Side-chain changes in a nanobody designed against a bacterial clan AA aspartic protease

The target is a bacterial clan AA aspartic protease with the sequence: MISGSVRNREAIIEIEVSAPGQPPQQVAAVIDTGYNGYLTLPGQLVTALRLPFVGHRRGTLADGSVTRLDVYLATVPWHGHPKEVLISQAAGAPLIGMSLLDGSRMTVDVVDGGDVTIDELP

The starting binder is a nanobody, numbered sequentially like the target: QVQLQESGGGLVQAGGSLRLSCAASEHTSSIDAMGWFRQAPGKEREFVAAIILAEDFLYYADSVKGRFTISRDNAKRTQYLQMSSLKPEDTAVYYCAARRRGPSFRRASEYDYWGQGTQVTVSS

This is the structural model for those sequences.
């Protein structure tokens, strides 16, 4: 069972992120059901975690402009098992997208301090 | 159930090119990656390339990066593996595969649907 809480009207969980041969680090991430990818991290975390670069993808910014996003590979324990996760480098808070949530049931009590739970679907 | 069928294999001289196709029997929105694997005699099935669908991201094994290109045509429900600068060590049965979800898109055991395979032989 993965759990977290609502703070400042954001559903937040803590995840462990690691690169091969590096210790894992705890990352607080905001669940964003409007993001269809796996996980975004800001550049300083990507550098600190020494995540391996694996390529580029196209991304559309809030102003509608298209930019190149750098993509990295990480391991995140998810539902008790290590999972390979593509990381798109983007400014701001780390975001968890629908691709990482796939196969899960998320329950959120949308009040300050409310519970966030993520369970694996059968 | 998705059924996958490879085609386009054959015999080619070293340095040559070949394009493999993988046709799917139906669309499914539950697939998160489409991949190619290969298996040489006496070896385990080896990852070649994948398309990570949500990210529209192409990932290649180091041994084929720069020589192979994976792509797809959703209207035809077909993915392709364009192979160039072929070497004798590329000789193998090539399999296309599709994954619903799993911990590693590079591991064959995480793929749910498989084609029958197509032989590629690269002569020196």
């Amino acid at each position: 069972m993965i759990s977290g809480s609502v703070r400042n009207r954001e559903a937040i969980i803590e995840i462990e992120v690691s690169a091969p041969g590096q210790p894992p680090q705890q990352v607080a991430a905001v669940i964003d059901t409007g993001y269809n990818g796996y996980l975004t991290l800001p550049g300083q975390l990507v550098t600190a975690l020494r995540l391996p670069f694996v390529g580029h993808r196209r991304g559309t910014l809030a102003d509608g402009s298209v930019t190149r996003l750098d993509v990295y590979l990480a391991t995140v324990p998810w539902h008790g098992h290590p999972k390979e996760v593509l990381i798109s480098q983007a400014a701001g808070a780390p975001l968890i997208g629908m691709s990482l949530l796939d196969g899960s049931r998320m329950t959120v009590d949308v009040v300050d301090g409310g519970d966030v739970t993520i369970d694996e679907l059968p | 159930q998705v059924q996958l069928q490879e085609s386009g294999g054959g015999l080619v001289q070293a340095g040559g090119s070949l394009r493999l196709s993988c046709a799917a029997s139906e669309h499914t929105s539950s697939i998160d990656a489409m991949g190619w694997f290969r298996q040489a005699p006496g070896k385990e099935r080896e990852f070649v390339a994948a398309i990570i669908l949500a990210e529209d991201f192409l990932y290649y094994a180091d041994s084929v990066k720069g020589r192979f290109t994976i792509s797809r045509d959703n209207a035809k429900r077909t993915q392709y593996l364009q192979m160039s600068s072929l070497k004798p060590e590329d000789t193998a049965v090539y399999y296309c595969a599709a994954r619903r979800r799993g911990p590693s898109f590079r591991r064959a055991s995480e793929y749910d649907y498989w084609g029958q395979g197509t032989q590629v032989t690269v002569s020196s």

All structures and binding outcomes described here are computed predictions rather than measurements.

Carrying Glu55Ile, the binder forms a complex that is predicted to be more stable than that of the starting design. In the binder's CDR2 loop, Glu55 lies against target Gly37, Tyr38 and Leu86, hydrogen-bonds to the Tyr38 backbone and forms a salt bridge with target Arg57. Isoleucine gives up the polar bonds and rests against target Asn36, Tyr38, Arg57 and Leu86. Elsewhere, binder Ile52 reaches target Tyr38 and binder Phe105 engages target Glu84 and Leu86, while binder Gly102 loses a backbone hydrogen bond to target Lys83. A site lined by tyrosine and leucine probably suits a nonpolar side chain better than a carboxylate, which must shed water to enter. This mutant becomes the template, the best design so far, on which subsequent changes are made.

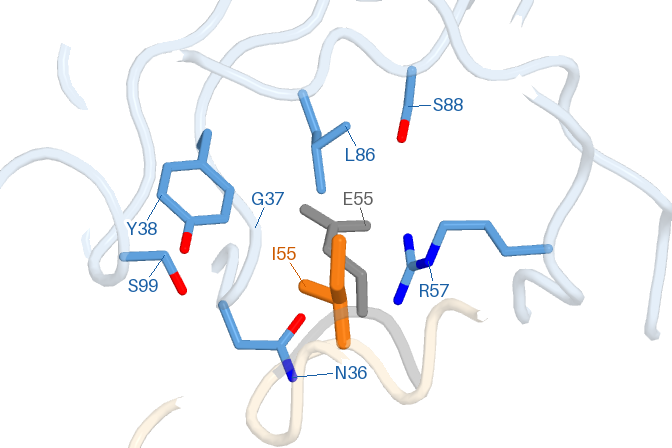
Glu55Ile is shown with the old side chain in gray, the new one in orange and target residues, including Asn36, Tyr38, Arg57 and Leu86, in blue. The close-ups each come from a single predicted structure, whose polar contacts are dashed; a bond that most other predictions lack is treated as absent in the text.

Set against the template, Met34Leu+Ala54Val roughly matches it in predicted binding. Binder position 34, in CDR1, makes no lasting contact with the target as either methionine or leucine. In CDR2, the backbone hydrogen bond from Ala54 to target Asn36 gives way to packing of valine against the same residue. This may be an even exchange, although the two changes could also offset each other. Neither is kept.

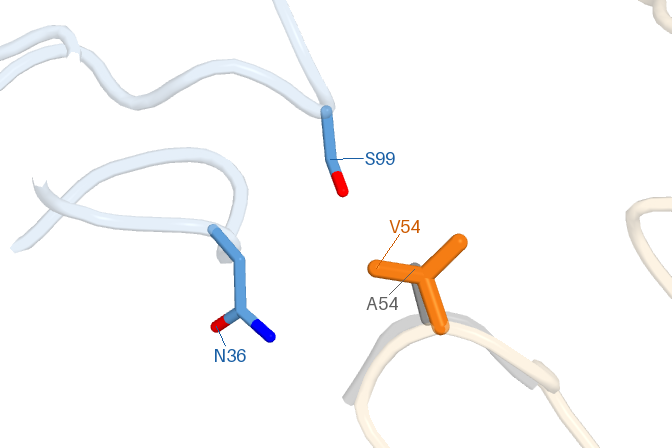
The binder's Ala54Val change is shown beside target Asn36 and Ser99.

The predicted effect of Phe57Ile+Arg101Tyr on binding is detrimental. Binder Phe57, in CDR2, spreads its ring over target strand residues Val54, Gly55, His56, Val71 and Leu86. The smaller isoleucine keeps the last two and meets target Arg57, but leaves the rest. In CDR3, tyrosine removes the salt bridge between binder Arg101 and target Asp102 and finds no steady partner. New contacts, including a salt bridge from binder Asp56 to target Arg58, apparently fail to compensate. Either change could be responsible, and the template stands.

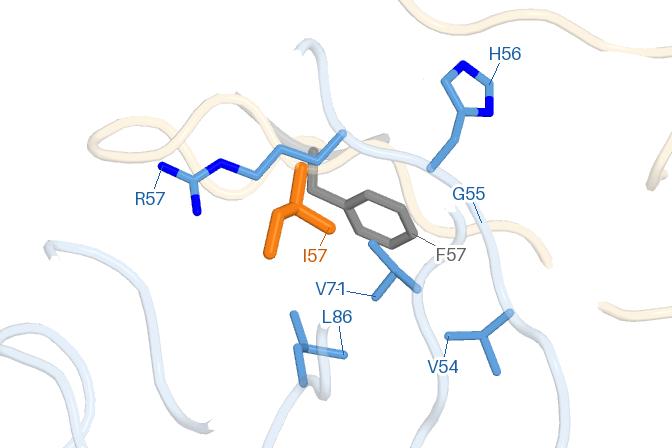
The binder's Phe57Ile change is shown with target Val54, Gly55, His56, Arg57, Val71 and Leu86.

In the prediction, Phe57Tyr seems to hurt binding severely. Tyrosine hydrogen-bonds to the backbone of target Val54 and Gly55 and touches target Arg57, Val71 and Leu86, but the ring no longer lies along target residues 54 to 56. Binder Ile52 also parts from target Leu86. Accommodating the added hydroxyl probably displaces the ring, so that the new hydrogen bonds cost more in packing than they return. Phenylalanine is retained.

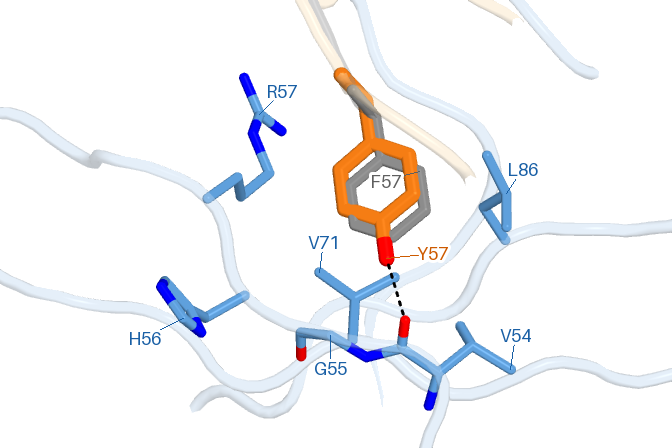
The binder's Phe57Tyr change is shown among target Val54, Gly55, His56, Arg57, Val71 and Leu86.

What Ile55Met+Leu58Ala does to predicted binding, relative to the template, is improve it. Binder Met55 keeps the contacts with target Tyr38, Arg57 and Leu86, exchanges target Asn36 for Gly37, and adds a backbone hydrogen bond to target Arg57, although binder Ile52 loses target Tyr38. The longer, unbranched side chain may fit this site more easily while remaining nonpolar. Binder position 58 has no persistent contact before or after, but an indirect contribution cannot be excluded. Both changes enter the template.

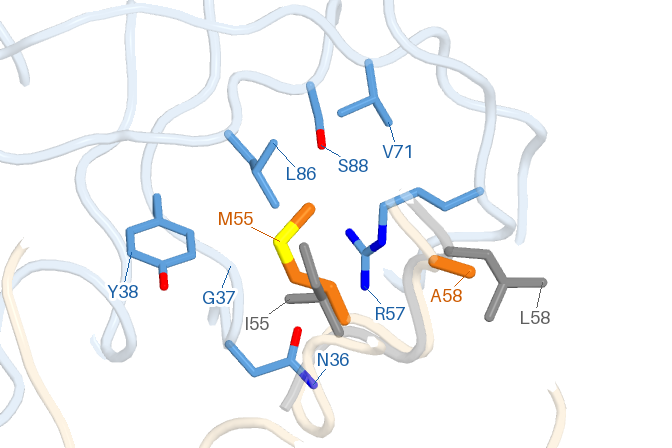
The binder's Ile55Met+Leu58Ala changes are shown near target Gly37, Tyr38, Arg57 and Leu86.

With Ser109Glu in the binder, the modelled complex appears about as stable as that of the template. Neither side chain at this CDR3 position holds onto the target, so the added charge presumably remains in water. Binder Phe105 picks up a contact with target Leu73 without evident benefit, and the change is not carried forward.

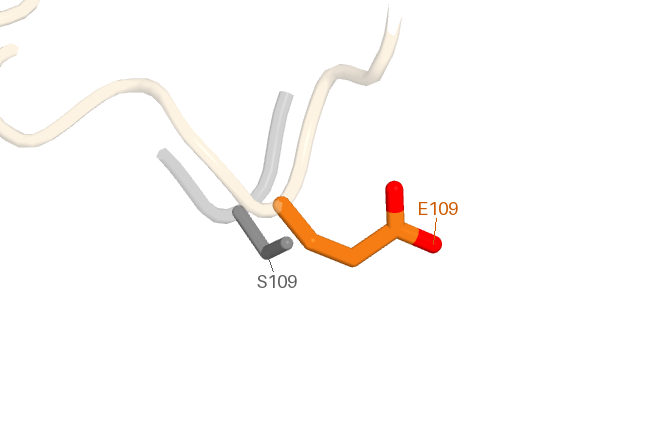
The binder's Ser109Glu change is shown with no target residue close enough to be drawn.

In computed binding, Ala54Pro+Phe105Tyr underperforms the template by a wide margin. Proline, which restricts the backbone and lacks an amide hydrogen, loses the hydrogen bond from binder position 54 to target Asn36 and only grazes that residue and target Ser99. In CDR3, Tyr105 keeps the backbone hydrogen bond to target Glu84 but leans on that residue instead of target Leu86. Binder Arg99 also comes near the similarly charged target Lys83. Both changes are plausible causes of the decline, which a new backbone hydrogen bond from binder Leu53 to target Tyr38 does not prevent. Both are discarded.

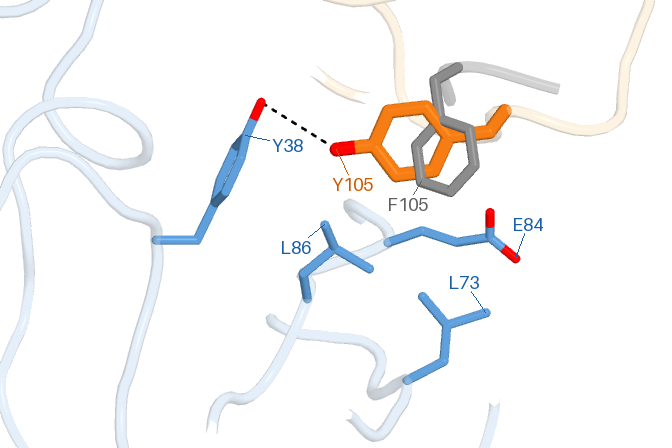
The binder's Phe105Tyr change is shown with target Tyr38, Leu73, Glu84 and Leu86.

The effect of Ala54Val+Glu110Ser on binding is predicted to be favorable. Binder Val54 trades the backbone hydrogen bond to target Asn36 for packing against both Asn36 and Tyr38. Target Tyr38 also gains a hydrogen bond from binder Asp32 and contact with binder Ile52, while binder Met55 shifts from target Gly37 to Val71. Binder Asp32 no longer sits close to the negative charge of target Asp102.

Binder position 110 makes no stable contact in either form. However, Ala54Val brought no gain when paired with Met34Leu on the earlier template, so the benefit may depend on the neighboring Met55, on removing the Glu110 charge, or on the combination. The pair is adopted into the template.

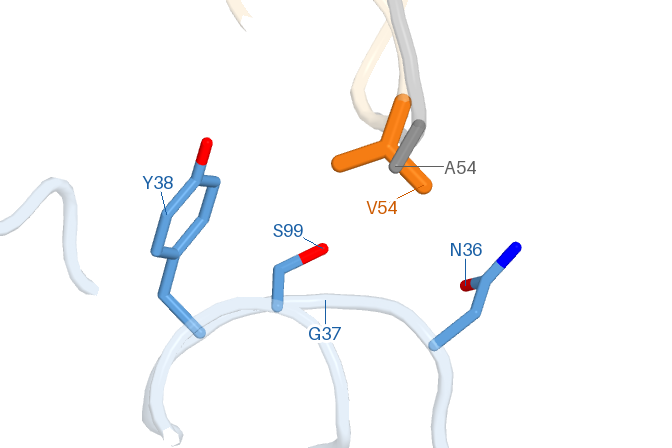
The binder's Ala54Val change is shown beside target Asn36, Gly37, Tyr38 and Ser99.

As modelled, Val54Gly+Pro103Ser seems to hurt binding. Without a side chain, binder position 54 leaves target Tyr38 and merely brushes target Asn36 and Ser99. Binder Asp32 loses its bond to target Tyr38, and binder Met55 slips from target Val71 back to Gly37. In CDR3, Ser103 preserves the main-chain hydrogen bond that proline makes with target Glu84. Lost packing and greater flexibility in both loops could each contribute, and the template is unchanged.

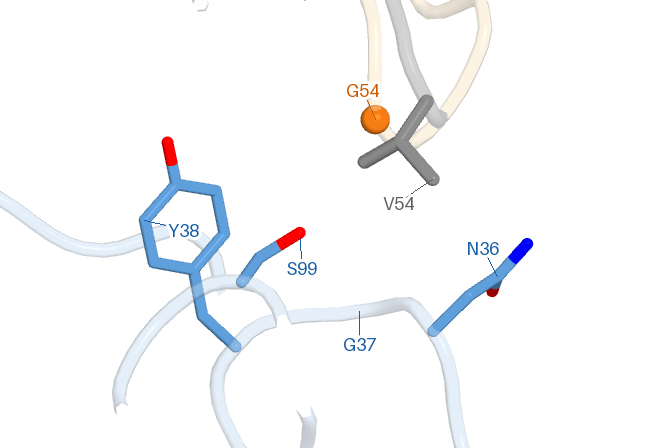
The binder's Val54Gly change is shown beside target Asn36, Gly37, Tyr38 and Ser99.

What Pro103Lys does to predicted binding is reduce it sharply. Lysine keeps the main-chain bond to target Glu84 and adds contact with target His81, but binder Asp32, Ile52 and Val54 all lose their hold on target Tyr38. Proline may fix CDR3 in a shape that seats the whole binder, and a positive charge near target Lys83 could add a further penalty. Proline stays in the template.

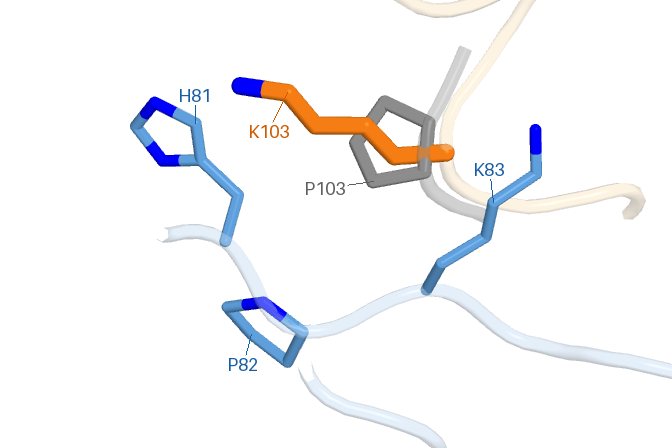
The binder's Pro103Lys change is shown with target His81, Pro82 and Lys83.

Carrying Pro103Phe+Phe105Tyr, the modelled complex appears far less stable than that of the template. Binder Phe103 retains the main-chain bond to target Glu84 and lies against target His81 and Lys83. Binder Tyr105 keeps its backbone bond and its contact with target Leu86, but loses the packing that phenylalanine has with target Leu73 and Glu84. The loss of proline's rigidity and the placement of a hydroxyl near a leucine patch may both matter, though their shares cannot be separated. Neither change is retained.

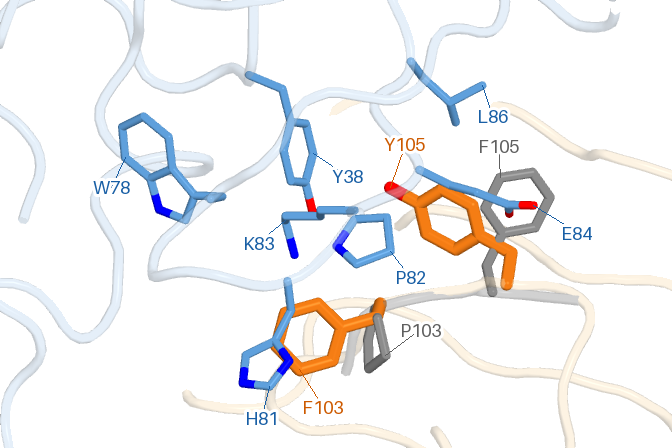
The binder's Pro103Phe+Phe105Tyr changes are shown near target His81, Lys83, Glu84 and Leu86.

Compared with the template, Phe57Tyr+Phe105Arg falls far short in predicted binding. The mutant cannot be placed reliably on the target, so its contacts offer no explanation. In the template, both phenylalanines touch target Leu86 and cover nonpolar strand residues around it, a surface that probably suits polar replacements poorly. Phe57Tyr alone was already very damaging on an earlier template, which leaves the role of arginine uncertain. The pair is set aside.

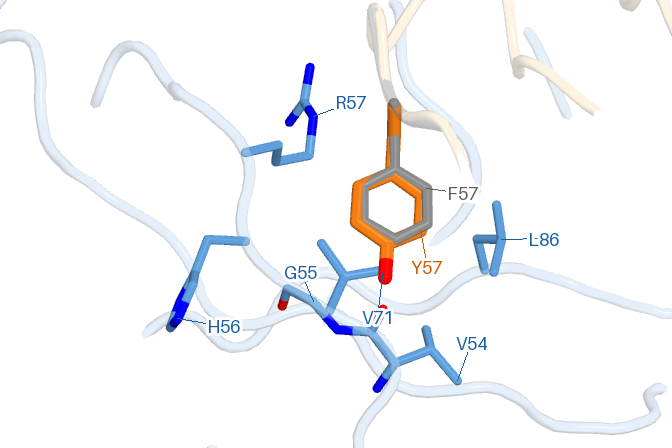
The binder's Phe57Tyr change is shown with the mutant laid onto the template's pose, near target Val54, Gly55, His56, Val71 and Leu86.

Ile52Leu+Phe105Trp has a detrimental effect on computed binding. Binder Leu52 touches target Tyr38 and Leu86, as isoleucine does. Binder Trp105 keeps the packing against target Leu73, Glu84 and Leu86 and extends to Val85, but loses the backbone hydrogen bond to Glu84. Binder Asp32 and Val54 also release target Tyr38, and binder Met55 leaves target Val71. Either the larger ring or the altered branching may disturb the fit, even though both residues remain hydrophobic. The template is kept.

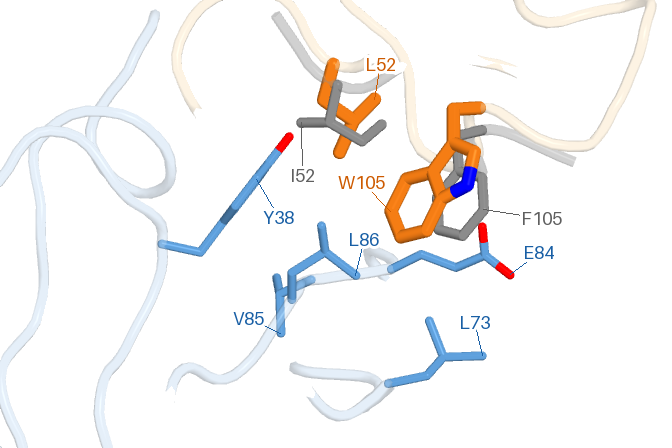
The binder's Ile52Leu+Phe105Trp changes are shown with target Tyr38, Leu73, Glu84, Val85 and Leu86.

Judging by the prediction, Arg101Pro seems to weaken binding. Binder Arg101 lies along target loop residues Asp102 and Gly103, forms a salt bridge with the aspartate, and hydrogen-bonds through its backbone to target Lys83. Proline has neither the reach nor the charge, and makes only glancing contact with target Asp102. These losses, together with reduced packing by binder Val54 and Met55, probably outweigh any relief from binder Arg99 moving away from target Lys83. Arginine is retained.

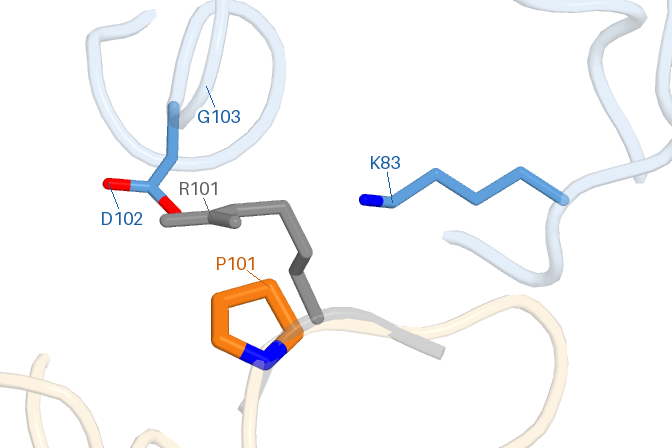
The binder's Arg101Pro change is shown beside target Lys83, Asp102 and Gly103.

What Pro103Ser does to expected binding, relative to the template, is reduce it. The main-chain bond to target Glu84 survives, so the local contacts do not explain the result. As with lysine at this position, binder Asp32, Ile52 and Val54 disengage from target Tyr38, which is consistent with proline acting through loop shape. Serine alone could therefore account for the earlier decline with Val54Gly+Pro103Ser. The change is not kept.

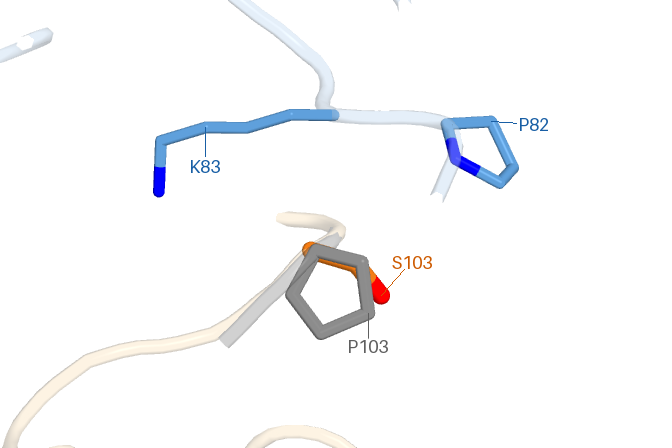
The binder's Pro103Ser change is shown beside target Pro82 and Lys83.

With Tyr59Arg, the predicted complex appears much less stable than that of the template. Binder Tyr59, in CDR2, rests on target Val54, whereas arginine only skims target Val54, Leu73, Glu84 and Leu86 and forms no salt bridge with the glutamate. Target Tyr38 gains binder Phe105 but loses binder Asp32, Ile52 and Val54. The tyrosine ring probably covers an edge of the nonpolar surface in a way that a flexible, charged chain cannot, and it remains in the template.

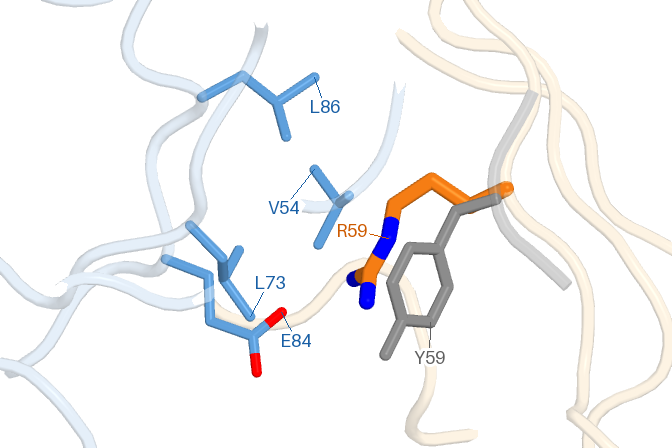
The binder's Tyr59Arg change is shown with target Val54, Leu73, Glu84 and Leu86.

Set against the template, Phe57Leu underperforms it in predicted binding. Leucine still touches target Val54, Gly55 and Val71 but no longer reaches His56 or Leu86. The hydrogen bonds from binder Met55 to target Arg57 and from binder Asp32 to target Tyr38 disappear, although binder Val54 gains a backbone bond to target Arg57. Nonpolar character alone seems insufficient here without the breadth of the phenyl ring, and the change is discarded.

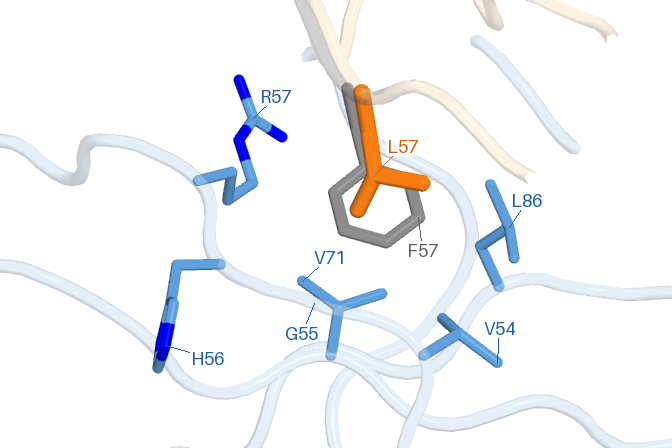
The binder's Phe57Leu change is shown among target Val54, Gly55, His56, Arg57, Val71 and Leu86.

The best design overall carries Ala54Val+Glu55Met+Leu58Ala+Glu110Ser relative to the start. It is predicted to bind far better than the starting nanobody, and its interface is modelled with confidence. Its sequence is: QVQLQESGGGLVQAGGSLRLSCAASEHTSSIDAMGWFRQAPGKEREFVAAIILVMDFAYYADSVKGRFTISRDNAKRTQYLQMSSLKPEDTAVYYCAARRRGPSFRRASSYDYWGQGTQVTVSS

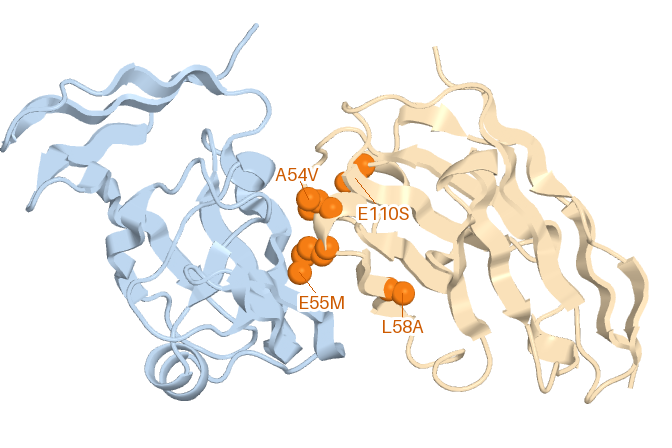
The whole final complex is shown with the target in pale blue, the binder in pale orange and the side chains changed by Ala54Val+Glu55Met+Leu58Ala+Glu110Ser as orange spheres.

Against this target, the predictions favor a largely nonpolar CDR2 face covering target Tyr38 and the strand surface around target Val54, Val71 and Leu86. Binder position 55 does better with a hydrophobic side chain than with glutamate, even at the cost of a salt bridge, and holds methionine in the best design. Binder position 57 prefers phenylalanine to tyrosine or leucine, and position 59 prefers tyrosine to arginine. Binder Asp32, Ile52 and Val54 gather around target Tyr38, and many of the poorer mutants lose part of that cluster.

In CDR3, the predictions favor arginine at 101, paired with target Asp102, and proline at 103. Phenylalanine appears preferable at 105, although it is only ever replaced alongside another change. Binder Pro103, Ser104, Phe105 and Arg106 all hold target Glu84, through hydrogen bonds or, for the arginine, a salt bridge. The changes to avoid are those that put hydroxyls or charges onto the nonpolar patch, shrink the ring at binder position 57, or remove Arg101 or Pro103, even when the replacement offers a new contact of its own.